# Fitting an antibody Fv to GcvH

The site on GcvH, a glycine cleavage system protein from Wielerella bovis, posed a mixed chemical problem. Its loops and short strands placed charged side chains and exposed backbone beside nonpolar surface, so a binder had to satisfy polar groups while covering hydrophobic ones.

Target: MMSQIPENLAYTAEHQWLRTETNGIATIGITDYAQETLGDIIFVELPKIGDFLSAQQHAATVESVKSASDVYCPVAGEVVAINTALLDAPELANSQAYDTGWFFQIRPSADADFAALLTAEQYAKEIDE

Starting Fv: VH: EVKLLESGPGLVQPSQTLSLTCTVSGFSLTENDVSWVRQPPGKGLEWIAAIDYSGKELYNSALKSRLSINRDTSKSQVFLKMNSLQTEDTAIYFCTRLDLVYPNAYWGPGTMVTVSS VL: DIQMTQSPPSLSASLGDKVTITCQASQDIVGFLAWYQQKPGKAPRQLIRYAKVLELGTPSRFSGSGSGRDFSFSISNVASEDIASYYCLQLGNGFTFGAGTKLEIK

Computed backbone of the complex, before any changes:
Amino acid sequence: MMSQIPENLAYTAEHQWLRTETNGIATIGITDYAQETLGDIIFVELPKIGDFLSAQQHAATVESVKSASDVYCPVAGEVVAINTALLDAPELANSQAYDTGWFFQIRPSADADFAALLTAEQYAKEIDE
Amino acid sequence: EVKLLESGPGLVQPSQTLSLTCTVSGFSLTENDVSWVRQPPGKGLEWIAAIDYSGKELYNSALKSRLSINRDTSKSQVFLKMNSLQTEDTAIYFCTRLDLVYPNAYWGPGTMVTVSS
Amino acid sequence: DIQMTQSPPSLSASLGDKVTITCQASQDIVGFLAWYQQKPGKAPRQLIRYAKVLELGTPSRFSGSGSGRDFSFSISNVASEDIASYYCLQLGNGFTFGAGTKLEIK
């Protein structure tokens, strides 16, 4: 089965997705490809509200029964929310990667570089689907 | 292929209610925002309402008391209702998918609404 | 609602001129601003997204800059096909168009 890559999200080569909300907040999670590669996720460590993150800065950690992986911030911003449901039910990152399995939200900074992010088509080529 | 197409009544009388439909294809309403924008003849663009991917409604505050936006995601349709029409509501009404991250905004061709007795 | 103050309301330029249009937001919108071109009888066309990223098909003589509250749009080497109205659109919190700028060639 091919991984799902929603057409309207932005992506990183490190397998994060980003959705811009109508209030200018960006929501971030890991892709379907990433959760498939990791296997059953058992633990997530999230950033702290108020953290200022640079593009590609470590923001979260994901642990599965097979491995651990870093989750990076796609663009520069301040963390304004975290998904506390993942602390109780990390498997949401597997089953609901693009929905309730989101990780954190940022308010992008003025120097956020959205143009550096990949489209769904570019991401599909990146993971060779 | 992303497409948006407006349909509406063309001519309406003052004090009546406008009902417009935007039919979309090539994308999901549960993953995208849709806006309505109008342009009176010879005047500028005015954003009037949106419904976001989660179903949250946004309105231009100057018009909010007369506006209602909703959708039927299974039919890929977005609806705009505007009460108490006046002649200054005469405009071309566009539906559009505005997106900061993806290249190119997508616009319907627009539908003319004339409010006249 | 976020207010957008666009200036000037009209411009008259000679072929080959550089022209600049500005938009000022009432609140910080980071870079969530687009620039639109509209020719008479046509739907608007987005030329620039995220304040400064040219859309595919936008000639390189168009440019955008700014962040926060103050934004600029420039056309270098103005050509006859640039006769149009231009609008900024903020998308940082809700949506607001500027009042528009009509460009004419003298």

All structures and outcomes were computed, so every effect on binding is a prediction. Numbering is sequential along each chain rather than by antibody convention. Binder residues are labelled heavy-chain or light-chain, and the starting Fv served as the first running best.

## Trial 1: heavy-chain p.Leu58Ile, light-chain p.Gly92Asp and p.Gly94Asp

These changes left the ranking essentially level, and none was kept. Heavy-chain Ile58, in CDR-H2, sat more closely against target Thr22 than leucine had. In CDR-L3, light-chain Asp92 preserved the backbone hydrogen bond to target Gly24 and added a salt bridge to target Arg107, but light-chain Asp94 lost the backbone bond to target Thr22. Gains and losses may have cancelled.

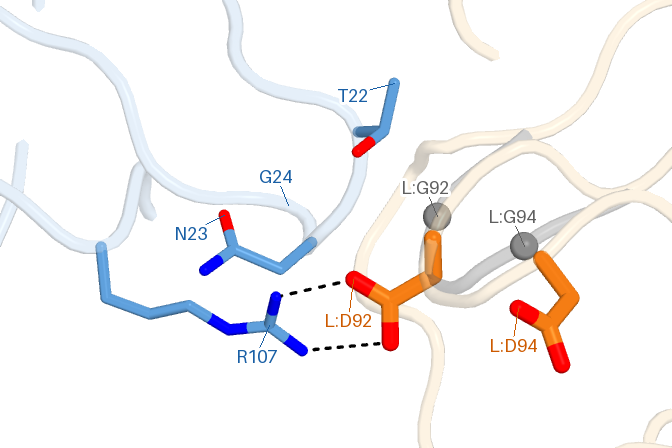
Light-chain p.Gly92Asp and p.Gly94Asp, with old side chains in gray, new ones in orange, and target Thr22, Asn23, Gly24 and Arg107 in blue. These views use one predicted model apiece and draw its polar contacts as dashes; a bond that most other predictions lack is treated as absent in the text.

## Trial 2: heavy-chain p.Tyr53Gln, light-chain p.Gly92Asn and p.Phe95Ser

The modelled interface deteriorated sharply, and the Fv could no longer be placed reliably. Heavy-chain Tyr53, in CDR-H2, had lain against target Arg19 and Glu21, hydrogen-bonding to the latter. Light-chain Gly92 had bonded to target Gly24, and light-chain Phe95 had covered target Thr22. Removing both aromatic rings plausibly cost packing, though no change was isolated.

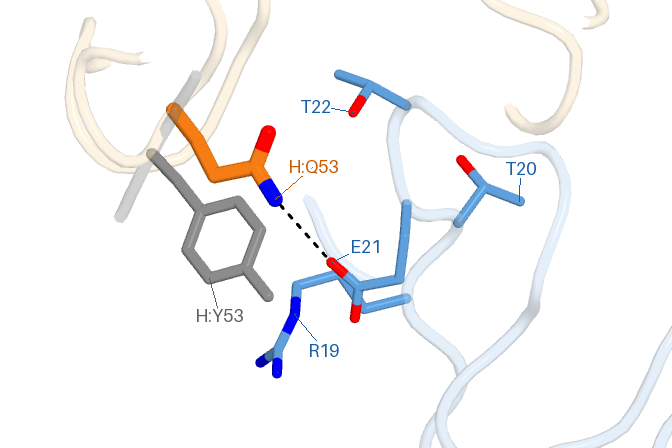
Heavy-chain p.Tyr53Gln with target Arg19, Thr20, Glu21 and Thr22.

## Trial 3: light-chain p.Asn93Ile

This single change ranked far worse and left the pose uncertain. Light-chain Asn93 had only brushed target Thr22 and Asn23, so lost contacts hardly explained the result. A branched hydrophobic residue may have suited the CDR-L3 turn or its polar surroundings poorly.

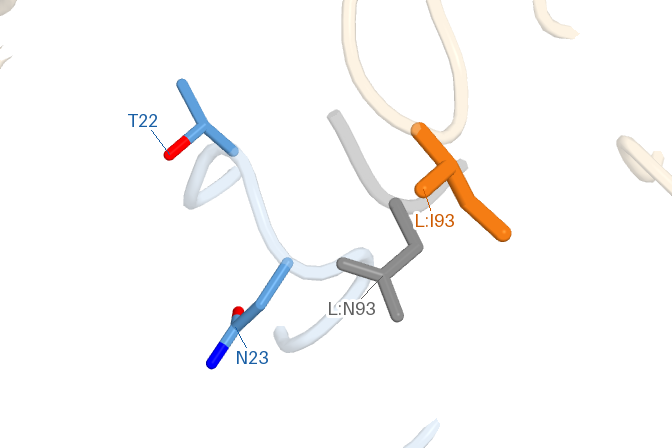
Light-chain p.Asn93Ile with target Thr22 and Asn23.

## Trial 4: heavy-chain p.Pro103Asp, light-chain p.Gly94Arg

The pair was predicted to weaken binding greatly, with no dependable pose remaining. Heavy-chain Pro103, in CDR-H3, had grazed target Thr119, while light-chain Gly94 had bonded to the backbone of target Thr22. Proline restricts a loop and glycine permits unusual turns, so either replacement could have altered loop shape, although position 94 had tolerated aspartate in trial 1.

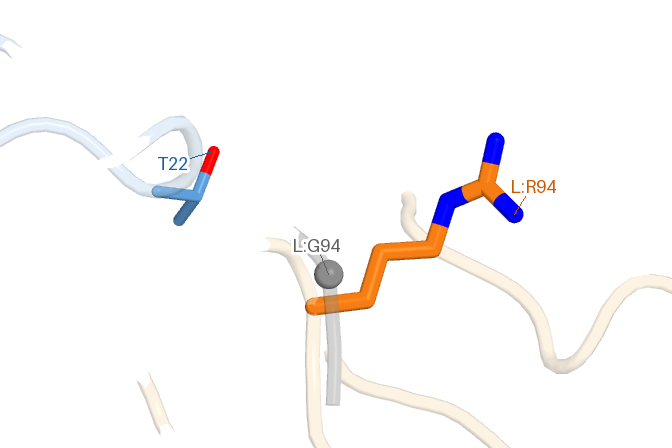
Light-chain p.Gly94Arg with target Thr22.

## Trial 5: heavy-chain p.Tyr53Asn and p.Tyr102Phe, light-chain p.Val53Tyr

The design ranked far below the running best, and its placement was unresolved. Heavy-chain Tyr102, in CDR-H3, had hydrogen-bonded to the backbone of target Glu7 and Leu9, which a phenylalanine side chain cannot do. Heavy-chain position 53 again lost its ring, and a bulky tyrosine replaced light-chain Val53 beside target Ala115. Any of these could have contributed.

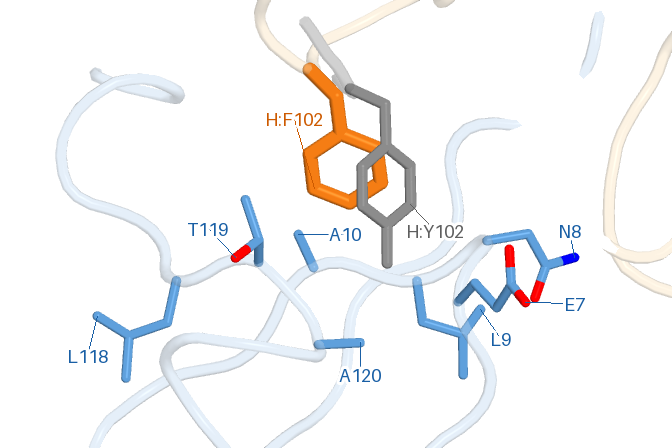
Heavy-chain p.Tyr102Phe with target Glu7, Asn8, Leu9 and Thr119.

## Trial 6: heavy-chain p.Tyr102Ile

With isoleucine the modelled interface improved, giving a new running best. The tyrosine's hydrogen bonds and its packing against target Glu7, Leu9 and Thr119 gave way to contact with target Asn8 alone. Heavy-chain Asn32 also loosened from that asparagine. The contacts did not explain the gain, but a smaller aliphatic side chain may have fitted this loop more easily.

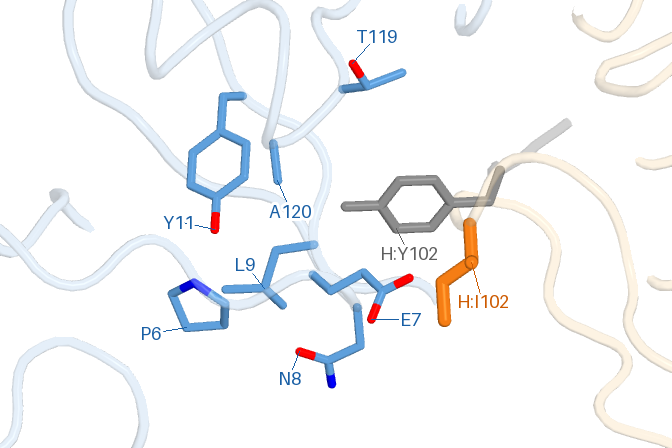
Heavy-chain p.Tyr102Ile with target Glu7, Asn8, Leu9 and Thr119.

## Trial 7: heavy-chain p.Ala105Thr, light-chain p.Gly31Ser

Together these changes were predicted to strengthen binding, and both joined heavy-chain Ile102 in the running best. Heavy-chain position 105 had no lasting target contact before or after. In CDR-L1, light-chain Ser31 came just within reach of target Ala112 and Phe114, and neighbouring light-chain Phe32 gained packing against target Thr20. A subtle settling of the loops was possible, but neither change could be credited alone.

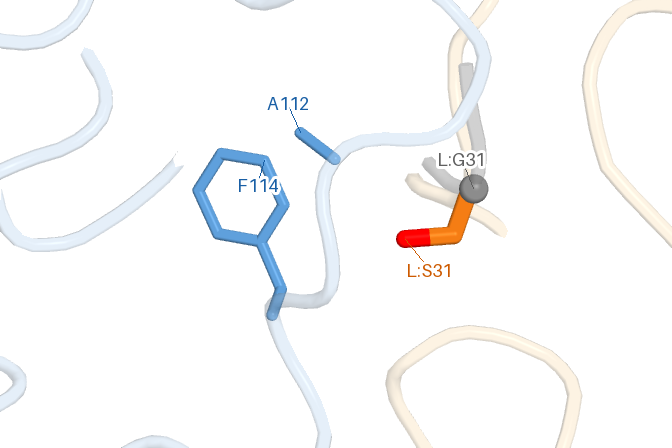
Light-chain p.Gly31Ser with target Ala112 and Phe114.

## Trial 8: heavy-chain p.Asn32Tyr and p.Tyr53Phe, light-chain p.Phe95Tyr

This combination ranked far worse. Heavy-chain Tyr32, in CDR-H1, gained a hydrogen bond to target Glu7, and light-chain Lys52 formed a salt bridge with target Asp113. However, heavy-chain Arg97 lost its salt bridge to target Glu7, and heavy-chain Phe53, lacking a hydroxyl, lost tyrosine's bonds to target Arg19 and Glu21. Light-chain Tyr95, Gly94 and Phe32 also gave up contacts with target Thr22 or Gly24. The new polar pairs apparently could not offset such widespread losses.

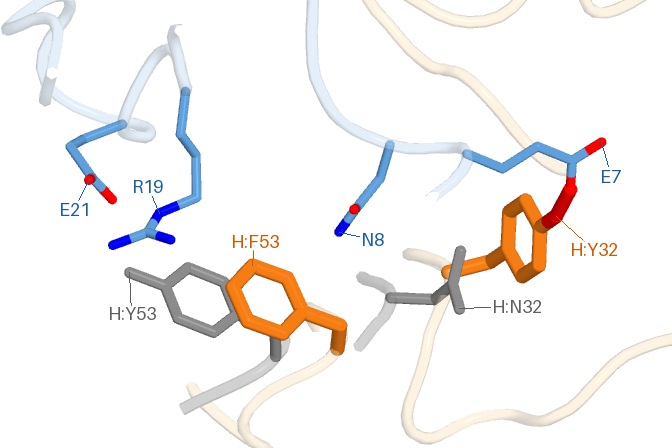
Heavy-chain p.Tyr53Phe and p.Asn32Tyr with target Glu7, Asn8, Arg19 and Glu21.

## Trial 9: heavy-chain p.Tyr53Arg and p.Val101Met

The modelled interface deteriorated with this pair. Heavy-chain Met101, in CDR-H3, reached beyond valine's partners, target Asn8 and Leu9, to Ala10 and Leu18, while heavy-chain Ile102 lost its packing against target Glu7. Heavy-chain Arg53 exchanged tyrosine's hydrogen bonds for a positive charge close to target Arg19. Repulsion may have outweighed the added nonpolar contact.

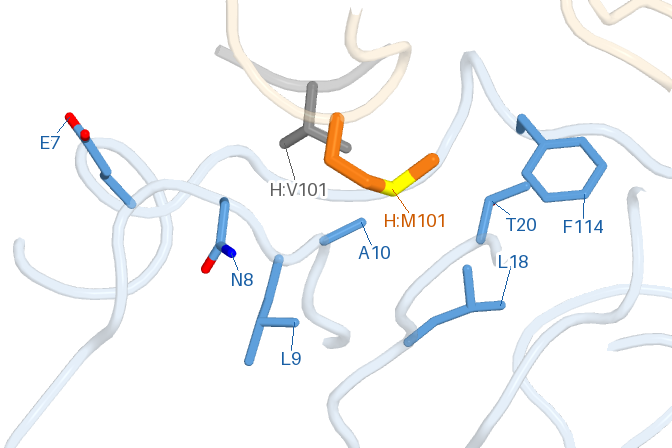
Heavy-chain p.Val101Met with target Asn8, Leu9, Ala10 and Leu18.

## Trial 10: heavy-chain p.Ile102Phe

Phenylalanine here was predicted to weaken binding severely. Whereas isoleucine had rested against target Glu7 and Asn8, the ring lay against target Ala10, Leu117, Leu118 and Thr119. Heavy-chain Val101 shifted from target Leu9 to Phe114, which light-chain Val30 released. The ring seemed to find hydrophobic partners at the cost of disturbing the fit nearby.

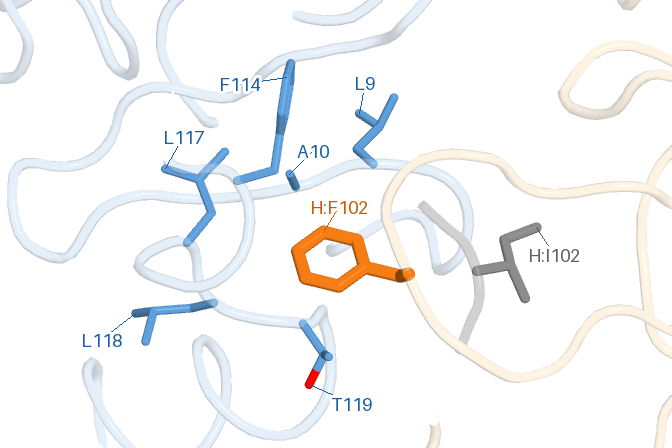
Heavy-chain p.Ile102Phe with target Ala10, Leu117, Leu118 and Thr119, the old binder laid onto the new pose.

## Trial 11: light-chain p.Asn93Asp

The ranking was about unchanged, and asparagine was retained. Aspartate kept the same faint contact with target Thr22 and Asn23, while light-chain Val30 gained packing against target Ser109. Set beside the isoleucine of trial 3, this suggested that a small polar shape mattered here more than charge.

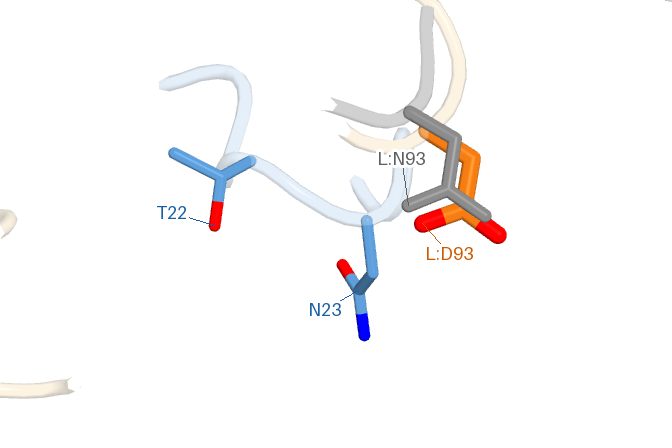
Light-chain p.Asn93Asp with target Thr22 and Asn23.

## Trial 12: light-chain p.Phe95Ser

Tested alone, this change ranked worse. The phenylalanine had only skimmed target Thr22 in the running best, but serine made no lasting contact, and heavy-chain Leu100 lost its packing against target Thr20. The ring may have supported the neighbouring loops as well as touching the target.

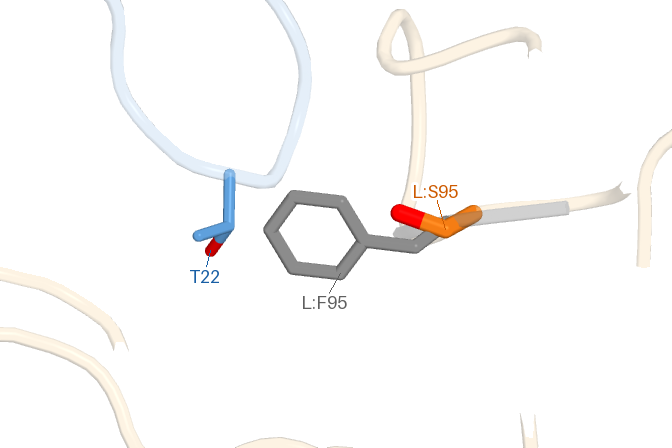
Light-chain p.Phe95Ser with target Thr22.

## Trial 13: heavy-chain p.Lys56Thr, light-chain p.Val30Ile

These changes were predicted to weaken binding. Heavy-chain Thr56, in CDR-H2, lost lysine's marginal contact with target Thr22. Light-chain Ile30 kept valine's contact with target Ala110 but traded Phe114 for Pro108 and Ser109. That trade may have been unfavourable, although the effects were not separated.

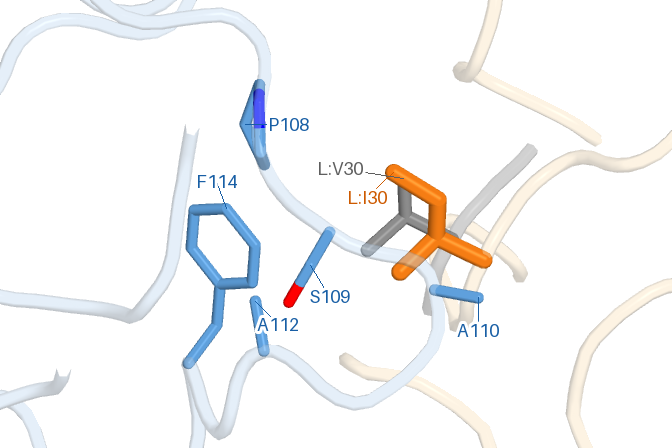
Light-chain p.Val30Ile with target Pro108, Ser109, Ala110 and Phe114.

## Trial 14: heavy-chain p.Asp99Arg, p.Leu100Phe and p.Ile102Val

The modelled interface improved, and all three CDR-H3 changes entered the running best. Heavy-chain Asp99 had scarcely reached target Asn8, whereas arginine lay against it and formed a salt bridge with target Glu7. Heavy-chain Val102 moved off target Glu7 to cover Asn8, Leu9 and Ala10. Heavy-chain Phe100 lost leucine's contact with target Thr20, but heavy-chain Val101 left target Leu9 for Thr20 and Phe114, as light-chain Val30 withdrew from the latter. Charge complementarity and repacking were both plausible causes.

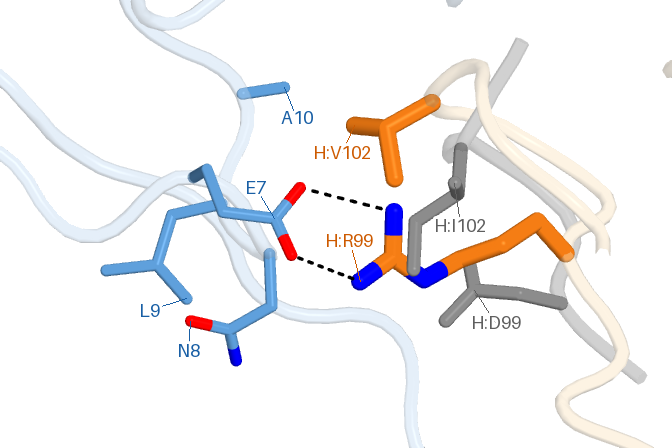
Heavy-chain p.Ile102Val and p.Asp99Arg with target Glu7, Asn8, Leu9 and Ala10, the old binder laid onto the new pose.

## The resulting Fv

The design from trial 14 was the best overall, ranking far better than the start with a confidently modelled interface. It carried heavy-chain p.Asp99Arg, p.Leu100Phe, p.Tyr102Val and p.Ala105Thr, and light-chain p.Gly31Ser.

Final Fv: VH: EVKLLESGPGLVQPSQTLSLTCTVSGFSLTENDVSWVRQPPGKGLEWIAAIDYSGKELYNSALKSRLSINRDTSKSQVFLKMNSLQTEDTAIYFCTRLRFVVPNTYWGPGTMVTVSS VL: DIQMTQSPPSLSASLGDKVTITCQASQDIVSFLAWYQQKPGKAPRQLIRYAKVLELGTPSRFSGSGSGRDFSFSISNVASEDIASYYCLQLGNGFTFGAGTKLEIK

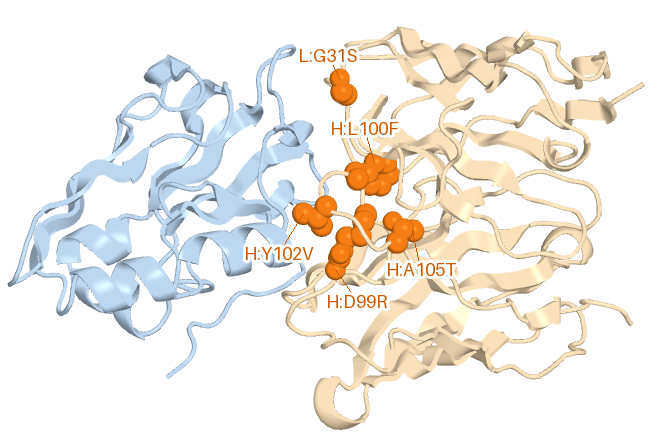
The whole final complex, with the target in pale blue, the binder in pale orange and side chains differing from the start as orange spheres.

## What the site asked of a binder

The predictions favoured positive charge near target Glu7, supplied by heavy-chain Arg97 and Arg99, and a compact aliphatic residue at heavy-chain position 102 against target residues 8 to 10. Heavy-chain Tyr53 offered both a ring and a hydroxyl to target Arg19 and Glu21, and every design replacing it ranked worse, though always with other changes present.

Target Thr20 and Phe114 were served by nonpolar surface from heavy-chain Val101 and light-chain Phe32, with light-chain Tyr50 also covering Phe114. Around target Thr22, the models favoured a small polar residue at light-chain position 93 and phenylalanine at 95, with light-chain Gly94 providing a backbone hydrogen bond.

The predictions argued against phenylalanine at heavy-chain position 102, isoleucine at light-chain position 93, serine at light-chain position 95 and, less certainly, positive charge beside target Arg19. Added contacts alone were a poor guide when the surrounding fit was disturbed.